# Reshaping a minibinder against BbsA

A stretch of β-sheet rich in aromatic side chains, with exposed backbone at its edges and loops around its rim, forms the surface this binder covers. It belongs to BbsA, a subunit of benzoylsuccinyl-CoA thiolase from *Thauera aromatica*. The binder has 65 residues and meets it mainly through its third and fourth helices.

Target sequence: SEQKPNKKPEKKPDITFFHPDLLEAPADGRAPYLKGYRCKKCGQLDFPKLSPCPSCWGEEFEVVPLSRRGKLYSFSDNFIGQAGMKTPYSFGYIDLPENLRIFAQLEGAPGSFRCDDEVELTVGTVRDNRDGVPLISYKFRKI

Starting binder: QSLEEIFYEAKKELIKENPSVGIINDNFSKNLIKRLEKDGIFDLETVKKELVAAFYQFEYLFFKD

All structures and outcomes here are computational predictions, not experimental measurements. Each mutant is compared with its parent, the best design so far.

## Ile23Thr, Tyr56Leu and Phe58Lys

With Ile23Thr, Tyr56Leu and Phe58Lys, the mutant scores level with the parent, which stays. Binder position 23 reaches target Gln82 through its backbone, so threonine keeps that hydrogen bond. Leu56 loses the tyrosine's packing against target Pro48 and Leu50, while Lys58 still lies against target Phe91 and Phe103 and adds a bond to Gln82. Gains and losses may cancel.

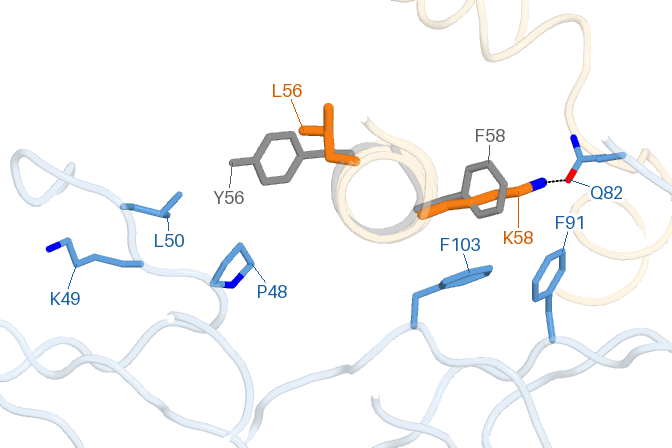
Phe58Lys and Tyr56Leu, with old side chains gray, new ones orange, and target residues including Pro48, Leu50, Gln82 and Phe103 blue. Only one of the repeated predictions is pictured each time, with dashes for its possible hydrogen bonds; only those that persist from model to model count as bonds in the text.

## Arg35Ala

Arg35Ala, in helix 3, makes a far poorer predicted binder. The parent's arginine rests against target Tyr73, hydrogen-bonds to its backbone and forms a salt bridge with target Asp116. Alanine's methyl group cannot supply those polar links, which may be why the binder has no reliable placement.

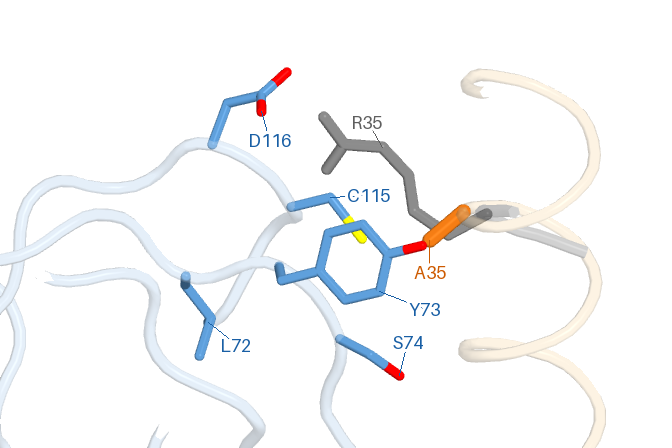
Arg35Ala beside target Tyr73, Ser74 and Asp116.

## Asn31Val

The modelled interface deteriorates with Asn31Val. This helix 3 swap trades a hydrogen bond to the backbone of target Phe75 for nonpolar contact with Ser74 and Phe75. Binder Ile24 and Phe28 also lose touch with target Phe103, and the new contacts apparently fail to compensate.

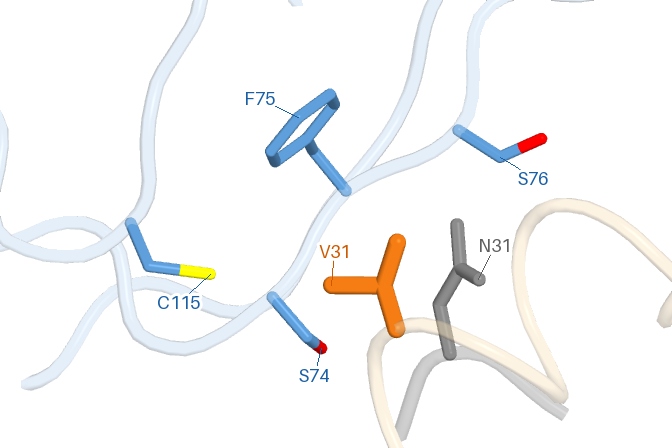
Asn31Val with target Ser74, Phe75 and Ser76.

## Ala53Tyr

Ala53Tyr, in helix 4, scores below the parent. Alanine only grazes target Tyr93, whereas tyrosine reaches target Phe47, Pro48 and Tyr93 and bonds to the Phe47 backbone. However, binder Ile24 parts from target Phe103, and binder Phe28 from target Phe91, suggesting that the ring is accommodated at a cost elsewhere.

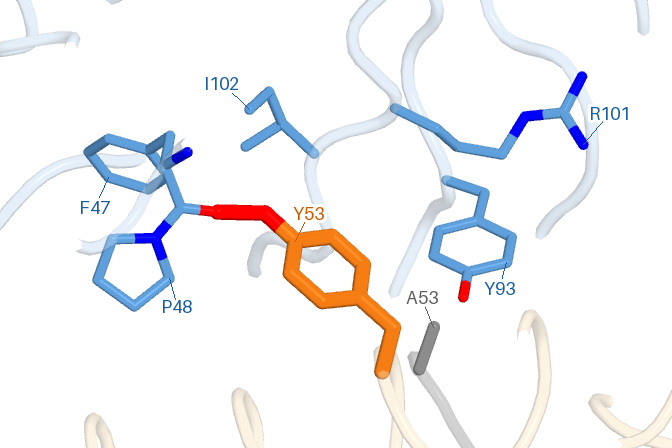
Ala53Tyr among target Phe47, Pro48 and Tyr93.

## Arg35Val, Glu50Gln and Gln57Thr

The mutant carrying Arg35Val, Glu50Gln and Gln57Thr is expected to be a much weaker binder. Its position on the target is uncertain. Besides the arginine, it gives up Glu50, which pairs with target Arg101, and Gln57, which bonds to the backbone of target Arg101 and Phe103. Any of these losses could contribute.

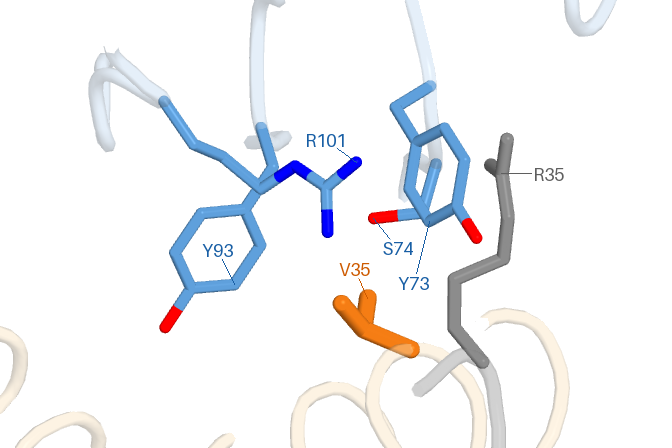
Arg35Val near target Tyr73, Tyr93 and Arg101, with the old binder laid onto the new pose.

## Arg35Tyr

Arg35Tyr scores far below the parent, again with no dependable docking arrangement. Tyrosine is large and can hydrogen-bond, but lacks the charge to pair with target Asp116. In this parent, bulk alone seems no substitute for arginine.

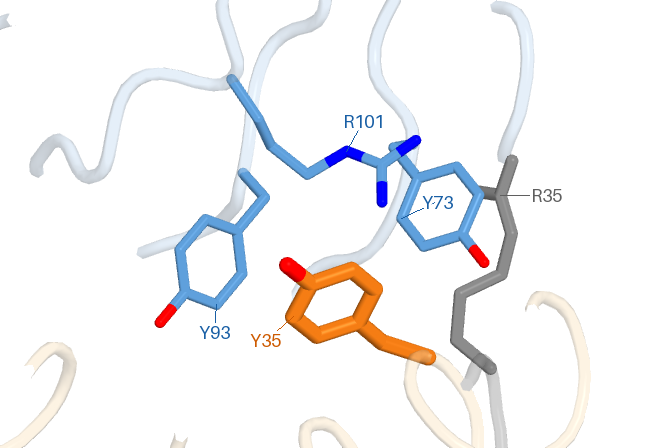
Arg35Tyr near target Tyr73, Tyr93 and Arg101, with the old binder superimposed on the new pose.

## Ile24Trp

Ile24Trp improves the modelled interface slightly and is carried forward. This binder loop position touches target Phe103 before and after. The broad indole ring may cover it better, but the unchanged contacts offer no clear explanation.

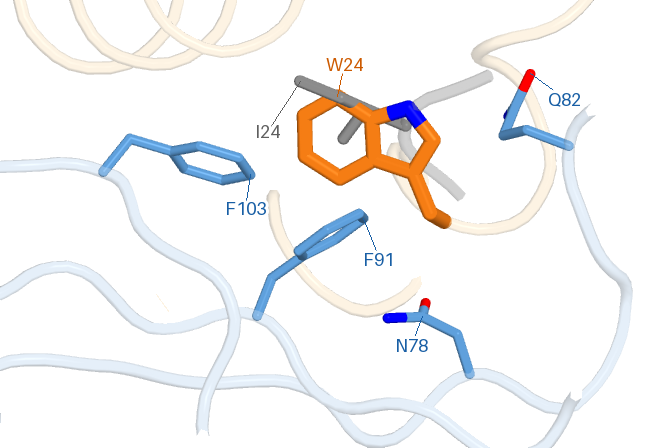
Ile24Trp with target Asn78, Gln82, Phe91 and Phe103.

## Ser20Asn, Trp24Ile and Tyr60Lys

Together, Ser20Asn, Trp24Ile and Tyr60Lys score about the same as the parent, so Trp24 stays. Binder position 20 makes no lasting contact either way, and isoleucine at 24 still meets target Phe103. Lys60 keeps the packing against target Pro48, loses target Asp21 and Leu22, and bonds through its backbone to target His19. The ring at 60 looks dispensable in this combination.

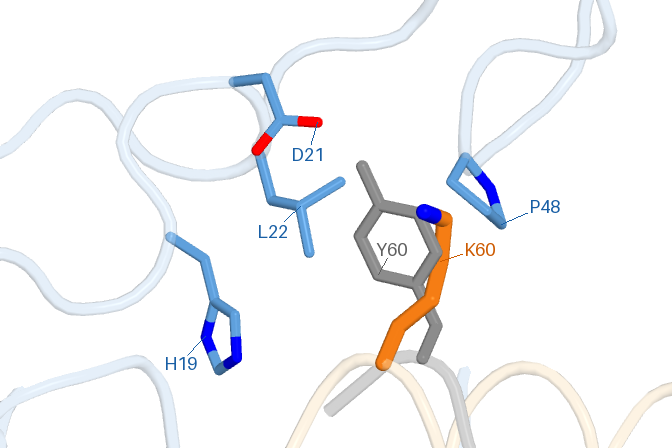
Tyr60Lys beside target His19, Asp21, Leu22 and Pro48.

## Asn31Val in the Trp24 parent

Repeated alongside Trp24, Asn31Val gives a far poorer predicted binder. Valine cannot replace asparagine's side-chain hydrogen bond to the backbone of target Phe75, and this time no trustworthy placement emerges. The contacts do not explain the larger penalty.

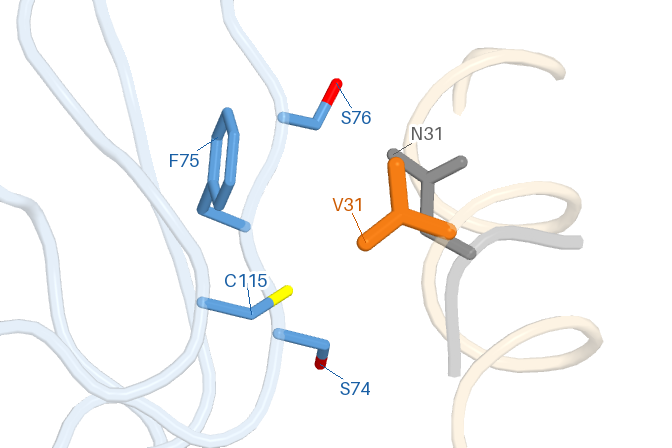
Asn31Val near target Ser74, Phe75, Ser76 and Cys115.

## Asn31Val, Arg35Ala and Leu61Thr

When Asn31Val, Arg35Ala and Leu61Thr come together, the modelled interface improves, and this mutant becomes the parent. The binder shifts. Val31 now settles against the target's sheet, including Phe75, Phe91, Gly92, Tyr93 and Phe103, taking over ground from binder Phe28. Ala35 fits against target Tyr73 and Tyr93. The backbone groups of target Phe75 and Tyr73, formerly held by Asn31 and Arg35, find new partners in binder Lys34 and Lys38. In helix 4, Thr61 gives up leucine's contacts with target His19 and Phe103 but meets target Leu22 and hydrogen-bonds to target Tyr138.

The swaps at 31 and 35 each hurt when made alone. Plausibly, small nonpolar side chains a helical turn apart allow a fit that neither permits singly, though Thr61's share cannot be separated.

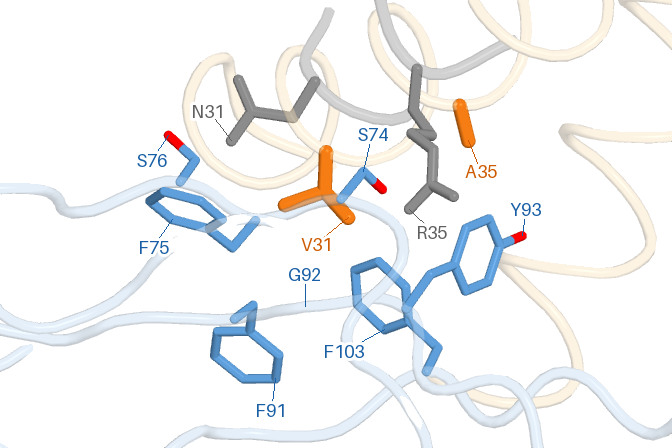
Asn31Val and Arg35Ala with target Phe75, Phe91, Tyr93 and Phe103, the old binder laid onto the new pose.

## Val31Lys and Ala35Phe

A much weaker binder is expected from Val31Lys with Ala35Phe. The binder docks differently: Phe35 occupies the aromatic patch that held Val31, while Lys31 bonds to the backbone of target Ile80. Burying a charge is costly and a phenyl ring needs room, so either swap could displace the helix.

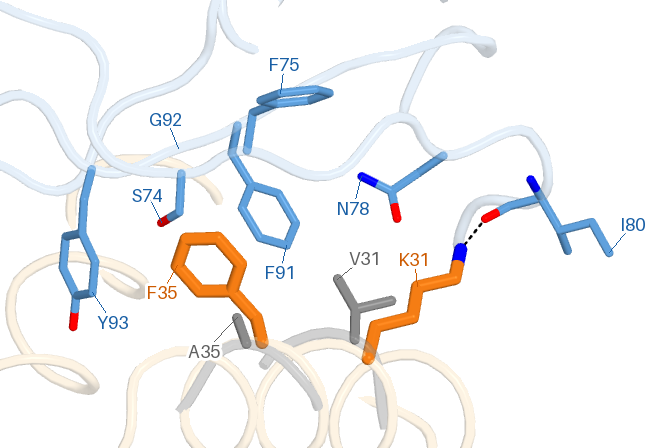
Val31Lys and Ala35Phe with target Phe75, Ile80, Phe91 and Tyr93, the old binder overlaid on the new pose.

## Phe58Ile and Lys64Leu

Phe58Ile with Lys64Leu scores above the parent, and both swaps are kept. Near the binder's end, lysine hardly reaches target His19, whereas leucine packs against it and bonds through its backbone to target Arg127. Ile58 retains target Phe103 but releases Phe91. Meanwhile, binder Asn27 reaches Phe91, and binder Leu32 and Phe62 close on Phe103. The gain could come from the tail, the repacked centre or both.

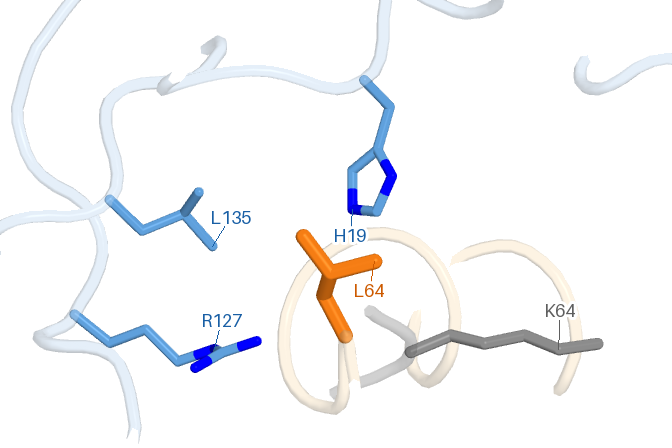
Lys64Leu beside target His19, Arg127 and Leu135.

## Ala53Tyr and Phe55His

Pairing Ala53Tyr with Phe55His yields a poorer predicted binder. Neither position consistently touches the target in the parent. Tyr53 now bonds to the backbone of target Phe47 and meets target Leu50, and His55 touches target Ser1. Binder Val31, however, loses target Tyr93, and binder Lys34 its bond to target Phe75. Peripheral contacts may be replacing more valuable central ones.

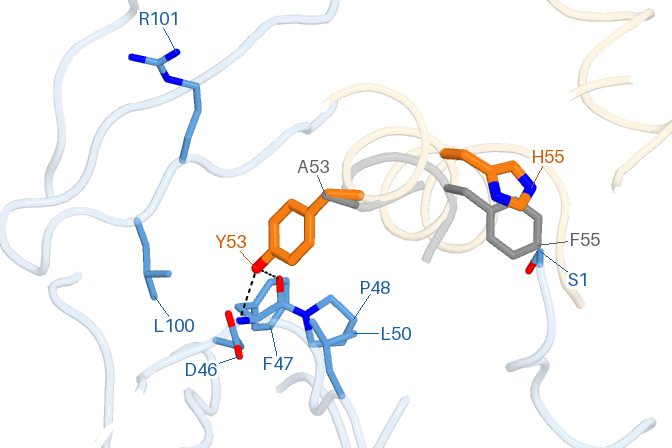
Ala53Tyr and Phe55His with target Ser1, Phe47 and Leu50.

## Ala53Tyr alone

By itself, Ala53Tyr leaves the modelled interface about as good as before, and the parent stays. Tyrosine again reaches target Phe47 and Leu50, now without the losses in helix 3. Even so, the added contacts bring no evident benefit.

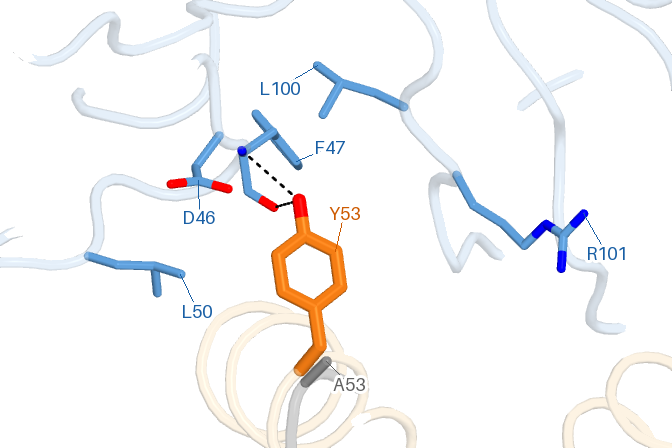
Ala53Tyr near target Phe47, Leu50 and Arg101.

## Phe55His alone

Phe55His scores on a par with the parent and is not kept. Neither ring makes steady contact with the target, and small changes elsewhere seem to balance. The earlier penalty therefore appears to require the swaps at 53 and 55 together.

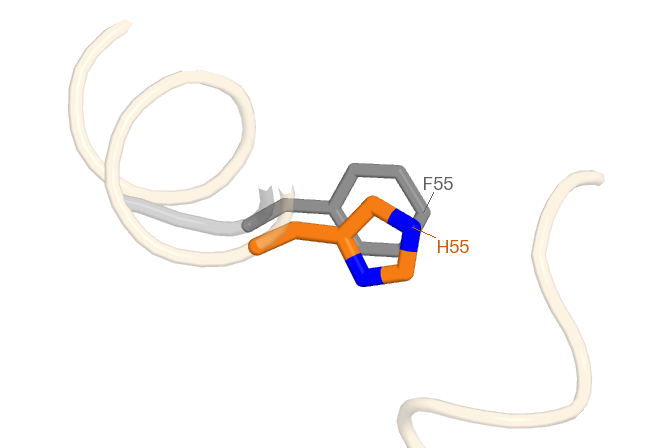
Phe55His, with no target residue close enough to be drawn.

## The best design and what BbsA wants

The best design carries Ile24Trp, Asn31Val, Arg35Ala, Phe58Ile, Leu61Thr and Lys64Leu. It scores far above the start, and its interface is predicted with confidence.

Final binder: QSLEEIFYEAKKELIKENPSVGIWNDNFSKVLIKALEKDGIFDLETVKKELVAAFYQIEYTFFLD

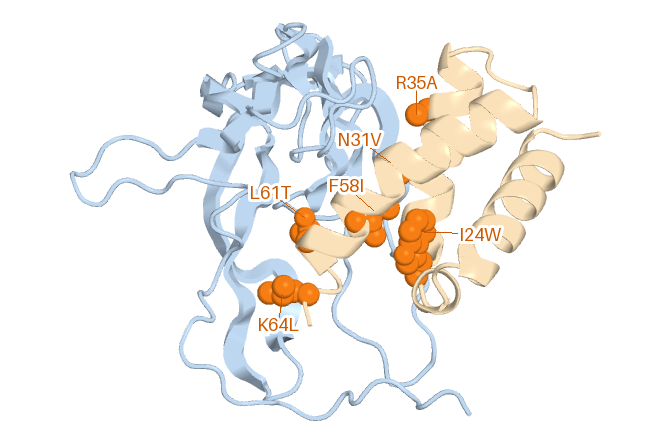
The final complex, with the target pale blue, the binder pale orange and side chains that differ from the start as orange spheres.

The predictions favor nonpolar cover for the target's aromatic sheet. On helix 3, that means compact Val31 and small Ala35, supported by Phe28 and Leu32. Polar neighbours secure the edge: binder Lys34 and Lys38 bond to exposed target backbone, and binder Asp39 engages target Tyr73 and Arg101.

On helix 4, the favored design keeps Gln57, whose amide bonds to the backbone of target Arg101 and Phe103, and sets hydrophobic Ile58 and Phe62 against Phe103. Binder Thr61 offers a hydroxyl to target Tyr138, and Leu64 in the tail covers target His19. These swaps arrive in groups, so their individual worth is uncertain.

The predictions argue against removing binder Asn31 or Arg35 alone from the original arrangement, and against combining charge at 31 with bulk at 35 in the shifted one. Tyrosine at 53 is neutral at best: extra contacts at the rim appear to matter less than keeping helix 3 seated on the sheet.